# Substitutions in a minibinder against a Tissierellia DUF2513 protein

The surface covered by the binder consisted of β-strands and neighbouring loops of a DUF2513 domain-containing protein from Tissierellia. It presented valines, tyrosines and a methionine among polar and charged residues. The binder, a helical protein of 76 residues, met it mainly through helix 4, with further contacts from helix 2.

Target sequence: MKLNQDCIRDILLYLESNLKLDKYMMHKELINNLTDYSKEDIEYSLLKLDEADFVDMHIVSADNITFYSCVIYDITIQGHNFLDSIRPQSVWEKVKNKSSKLGVSSLNSIFQISTMLISEYIKNSI

Starting binder sequence: SKLEELLKKLKRAPKKVIVRMAKAFQQIDPSIRPVSDPNFDPEKARQELLEKGKKLKGRKKLFFMAITEQVIEENQ

In silico complex, binder last:
């Protein structure tokens, strides 16, 4: 299944704005509020965010359902660093363009690109 | 508190809710008897879940609350 990069960024922005200290969020809140994305896009994005250690969560399986439920606890330090590197829209557009041209799609590869581009963005804004 | 509200609901919940809750919570607390165990007793599991739920801290507390709320909601 293809990773929806915009879905990744929108999930992180939503969690930052809505997930409070010592609280949790169920993944169905993301599905219900991020209506530009399919259930499958959101679930796949959560799996990749978990694998990359950007979001701290617990995925609960049922007998016939791998993704029965997901309890989201926090954005990790890695996740916050990634989000900060892609927060400016102009940087994000460049990250997507460069990742497409280089043929890379993993979150860690995208993070390497965004780290480089956010450094140039900050340098030009000082 | 929200935890106290969920514990009251769990105390009164049908056995099928207790079975589902025990199955889910066993994933993070292996001391919970598996529902597949011939000696599994839903009413003993209810008591254990209530006692553990009162004492939980940190992430286990958040997981307990989240799953309890979901399983109760699904039973409606």
């Amino acid at each position: 299944m293809k990773l929806n990069q915009d879905c990744i960024r929108d999930i992180l922005l939503y969690l930052e704005s809505n997930l409070k200290l010592d609280k949790y969020m169920m993944h169905k809140e993301l599905i219900n509020n991020l209506t530009d994305y399919s259930k499958e896009d959101i679930e796949y994005s959560l799996l990749k965010l978990d694998e990359a250690d950007f979001v701290d969560m617990h995925i609960v399986s049922a007998d016939n359902i791998t993704f029965y439920s997901c309890v989201i606890y926090d954005i990790t330090i890695q996740g916050h660093n990634f989000l900060d590197s892609i927060r400016p829209q102009s940087v994000w557009e460049k990250v997507k363009n460069k990742s497409s041209k280089l043929g890379v799609s993993s979150l860690n590869s995208i993070f390497q690109i965004s780290t480089m581009l956010i450094s140039e963005y900050i340098k030009n804004s000082i | 508190s929200k935890l106290e509200e969920l514990l009251k609901k769990l105390k009164r919940a049908p056995k099928k809710v207790i079975v589902r809750m025990a199955k889910a919570f066993q994933q993070i607390d292996p001391s919970i008897r598996p529902v597949s165990d011939p000696n599994f007793d839903p009413e003993k599991a209810r008591q254990e879940l209530l006692e553990k739920g009162k004492k939980l801290k940190g992430r286990k507390k958040l997981f307990f609350m989240a799953i309890t709320e979901q399983v109760i909601e699904e039973n409606q």

All structures and effects on binding described here were computed by a structure prediction model, not measured in the laboratory. Each mutant was made from, and compared with, the best binder up to that point, called the template.

## Q70D

In helix 4 of the binder, Q70 lay against target M26 and hydrogen-bonded to target S69. Its replacement by aspartate was predicted to be harmless, but without a gain it was not adopted. D70 preserved both contacts and added a salt bridge to target K28, whose benefit may have been offset by the cost of desolvating the charges.

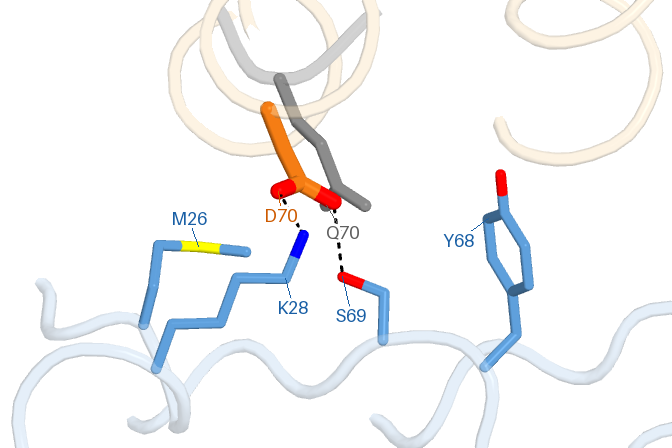
Q70D beside target M26, K28, Y68 and S69, with the old side chain in gray, the new one in orange and target residues in blue. Throughout, dashed lines are the polar contacts of just the one model drawn; only those that persist from model to model count as bonds in the text.

## R59K, Q70T and E74L

Three helix 4 residues changed together: R59, which paired with target D56 and leaned on Y73; Q70, the partner of target M26 and S69; and E74, which hydrogen-bonded to target Y68. Predicted affinity was lower, and the set was discarded. The binder could not be placed reliably. Leucine cannot reproduce the hydrogen bond of E74, but this mutant alone could not apportion the blame.

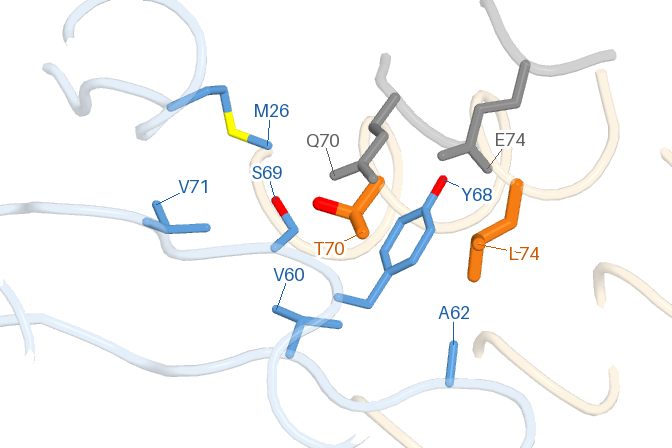
Q70T and E74L with target residues including M26, Y68 and S69.

## F63W, M65Q and N75E

On the same helix, F63 nestled against target H58, V60 and V71, M65 grazed target Y24, and N75 had no lasting contact. The three substitutions were predicted to destabilize the complex and were rejected. The binding geometry became uncertain, possibly because tryptophan was too bulky for the phenylalanine site.

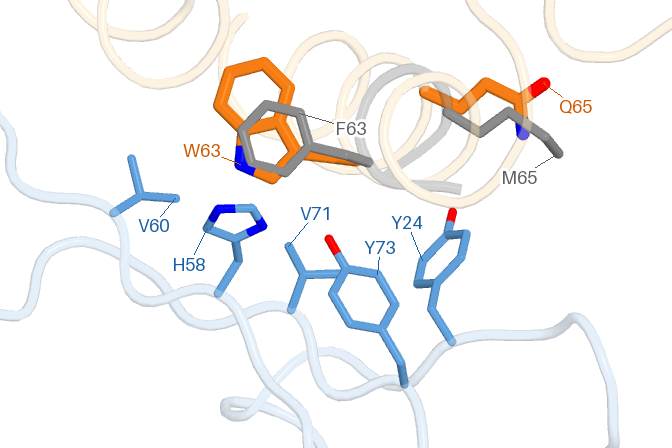
F63W and M65Q near target Y24, H58, V60 and V71.

## E73Q

E73, also in helix 4, made no persistent contact with the target. Glutamine left predicted affinity essentially unchanged, and the template kept E73. Q73 was equally unengaged, suggesting that this charge mattered little.

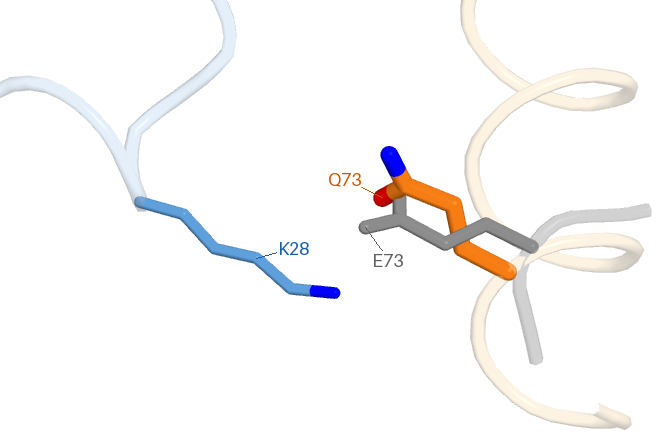
E73Q shown with target K28.

## Q70T

Threonine alone now replaced Q70, the binder's contact with target M26 and S69. The substitution was predicted to be harmful and was dropped. No dependable arrangement of the complex emerged. Since aspartate had been tolerated, shortening alone seemed an insufficient explanation; the β-branched threonine may have held its polar group poorly for target S69, and it also suits helices less well.

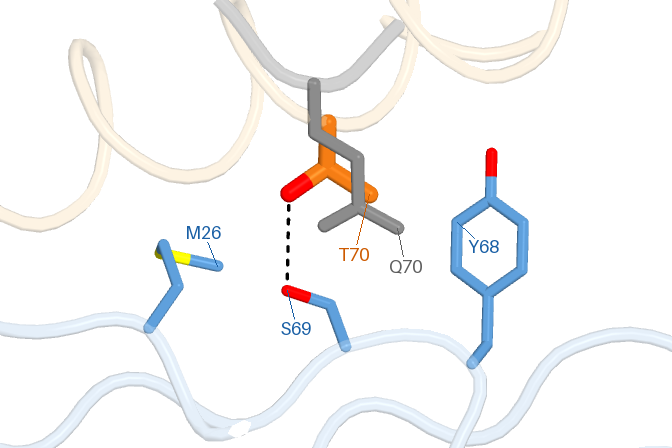
Q70T alongside target M26, Y68 and S69.

## I28T, F63I and E69K

I28 in helix 2 brushed target H58. In helix 4, F63 covered target H58, V60 and V71, and E69 hydrogen-bonded to target Y24. This mutant had lower predicted affinity and was set aside, its contacts unresolved. Loss of the aromatic ring or of the hydrogen-bond acceptor could each have contributed.

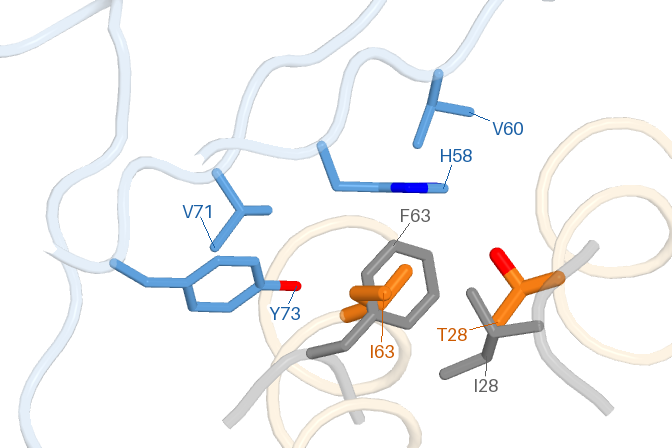
F63I and I28T with target H58, V60, V71 and Y73.

## A66E

The methyl group of A66 in helix 4 sat against target Y24 and V71. Glutamate was predicted to destabilize the complex severely, so the template stood. Although no trustworthy structure resulted, a longer, charged side chain probably could not be accommodated in this close, largely nonpolar contact.

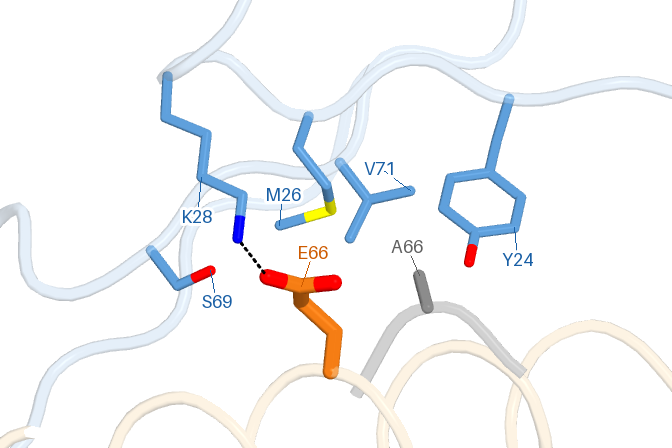
A66E among target residues including Y24, M26 and V71.

## F63Y, I67L and E74D

These conservative helix 4 substitutions altered F63, which rested on target H58, V60 and V71; I67, which skimmed target V60, S69 and V71; and E74, which bonded to target Y68. Together they were predicted to be harmful, and none was retained. With the binder's placement in doubt, the added hydroxyl, shifted branch and shortened acid all remained possible causes.

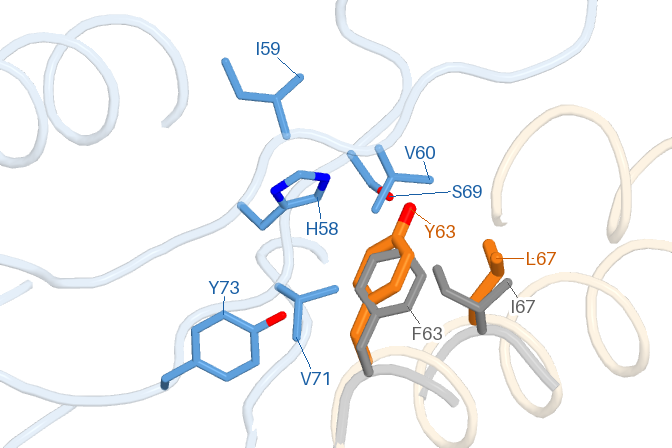
F63Y and I67L with target residues including H58, V60, S69 and V71.

## R59F

Binder R59 formed a salt bridge with target D56 and lay along target Y73. With phenylalanine in its place, predicted affinity was much lower, and the mutant was abandoned. Its interface could not be defined, but the ring presumably left target D56 without a compensating charge.

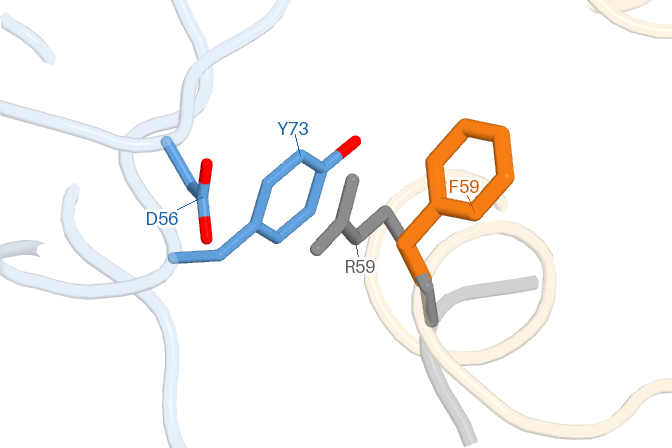
R59F next to target D56 and Y73.

## E74Y

The carboxylate of binder E74 accepted a hydrogen bond from target Y68. Exchanging it for tyrosine was predicted to destabilize the complex, and glutamate stayed. The new contacts were indeterminate. A preference for a long acidic side chain would fit both this result and the earlier mutants containing E74L or E74D.

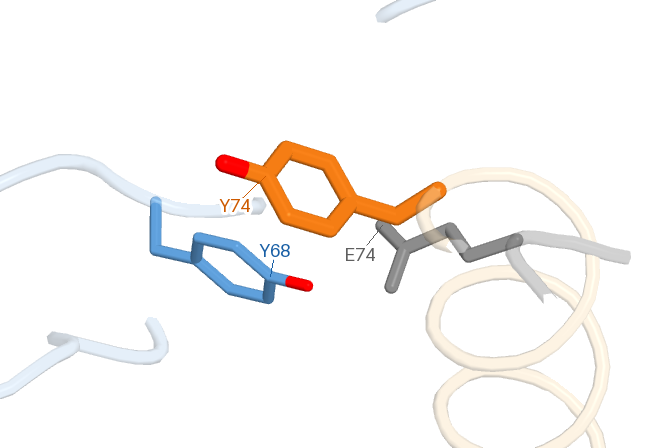
E74Y together with target Y68.

## R59K

Lysine was next introduced by itself at binder R59, opposite target D56 and Y73. It was predicted to be helpful, and this mutant became the template. K59 maintained both the salt bridge and the packing, so the contacts did not explain its advantage. The earlier loss with R59K, Q70T and E74L therefore probably arose from the other two substitutions.

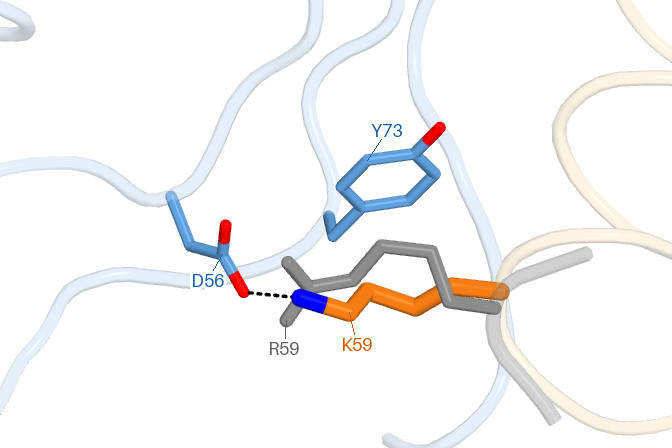
R59K beside target D56 and Y73.

## K59W

Tryptophan then replaced the new K59, which engaged target D56 and Y73. Predicted affinity fell, and lysine was kept. The model offered no credible binding mode. As with phenylalanine, an aromatic ring apparently could not stand in for the positive charge.

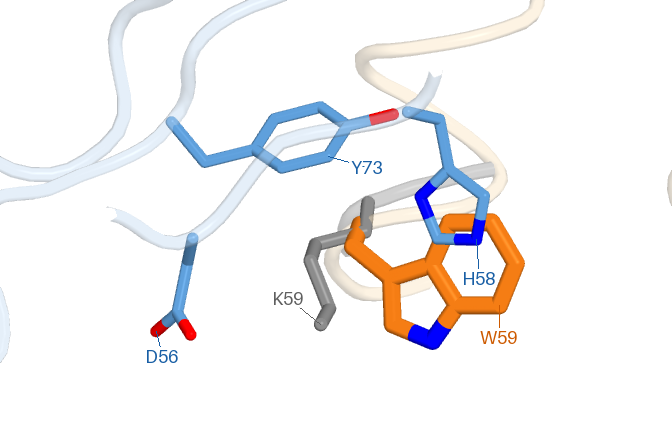
K59W near target D56, H58 and Y73.

## A66G

In the current template, binder A66 contacted target Y24, M26 and V71. Removing its methyl group was predicted to stabilize the complex, and A66G was carried forward with R59K. G66 only grazed target Y24 and M26, while K2 in binder helix 1 gained a hydrogen bond to target Y24. Glycine usually weakens helices, but here it may have let the binder settle more favorably, consistent with the crowding inferred for glutamate.

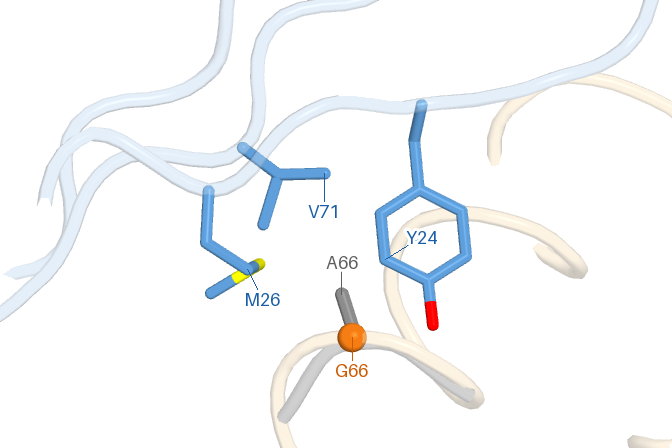
A66G with target Y24, M26 and V71.

## A24F, Q27K and V71L

In binder helix 2, A24 scarcely reached target V60, and Q27 hydrogen-bonded to the backbone of target S61. The binder's own V71, in helix 4, lightly touched target Y68. Predicted affinity was higher, and all three substitutions entered the template.

F24 spread across target V60, A62 and Y68, whereas K27 had no regular partner and L71 remained marginal. Binder K23 lost its salt bridge to target D63, and binder E74 its packing against target Y68. The nonpolar surface buried by F24 plausibly outweighed these losses, although no mutant isolated its contribution.

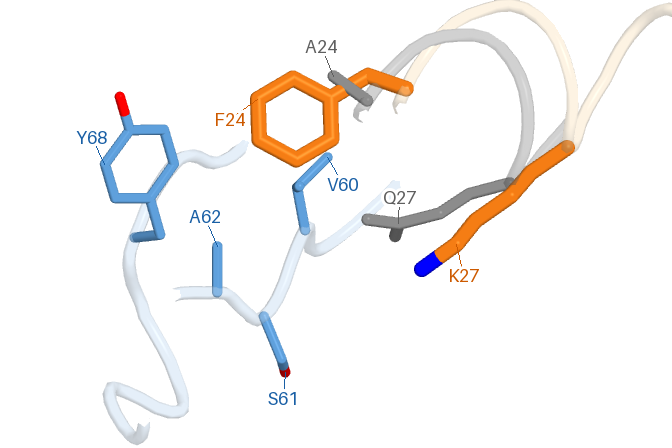
A24F and Q27K alongside target V60, S61, A62 and Y68.

## L62R

L62 in helix 4 lay against target D22, K23, Y24 and Y73. Arginine was predicted to be harmless but no improvement, so leucine remained. R62 reached the same residues and added a hydrogen bond to the backbone of target K23. Its aliphatic stem probably reproduced the packing of leucine, with the new bond adding little.

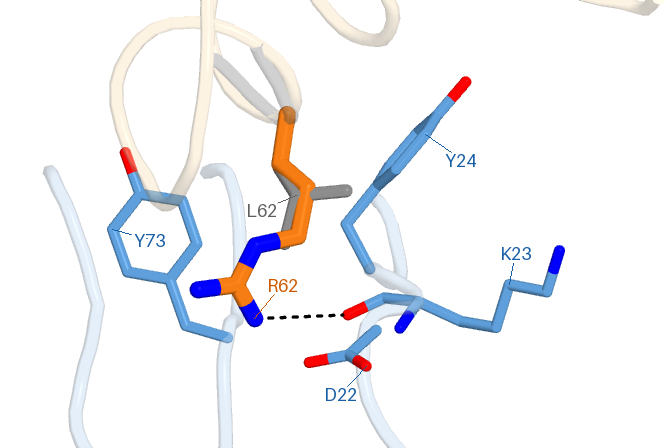
L62R among target D22, K23, Y24 and Y73.

## I67M

By this stage, I67 in helix 4 rested against target V71. Methionine was predicted to be helpful and was incorporated. M67 extended over target V60, S69 and V71, and binder F63 regained its packing against target V71. The flexible, unbranched side chain likely followed the strand surface better than isoleucine.

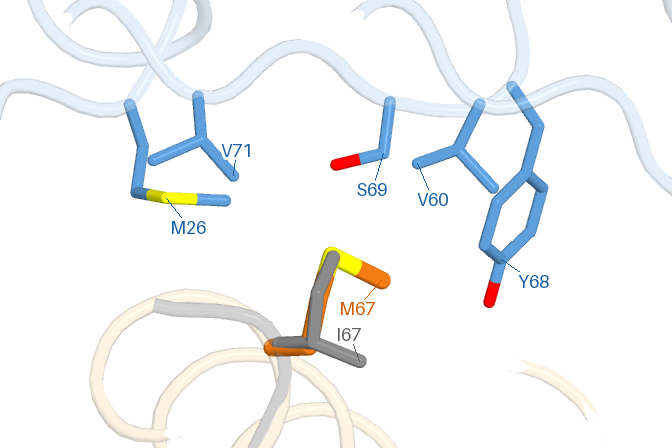
I67M with target residues including V60, S69 and V71.

## The resulting binder and the preferences of the target

The best design combined A24F, Q27K, R59K, A66G, I67M and V71L. Its interface was modelled with confidence, and its predicted affinity was far higher than that of the starting binder.

Final binder sequence: SKLEELLKKLKRAPKKVIVRMAKFFQKIDPSIRPVSDPNFDPEKARQELLEKGKKLKGKKKLFFMGMTEQLIEENQ

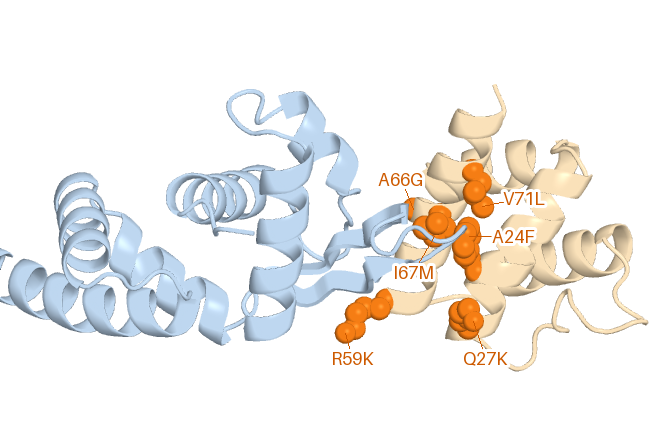
The whole final complex, with the target in pale blue, the binder in pale orange and side chains that differ from the start as orange spheres.

The predictions favored a nonpolar core over target V60 and V71, supplied by binder F63, a flexible M67 and probably F24. Beside it, they favored glycine at binder position 66, facing target Y24, and a positive charge at position 59 for target D56, with lysine ahead of arginine. Position 62 accepted leucine or arginine, both of which offer aliphatic surface.

Polar contacts completed the modelled interface. Binder K2 and E69 bonded to target Y24, against which binder M65 also lay, and binder R20 paired with target D63. Glutamine or aspartate at position 70 served target S69, while binder E74 engaged target K28 and Y68.

The predictions argued against aromatic residues at binder position 59, glutamate at 66, threonine at 70 and tyrosine at 74. They also discouraged replacing F63, although that residue was only ever changed alongside others.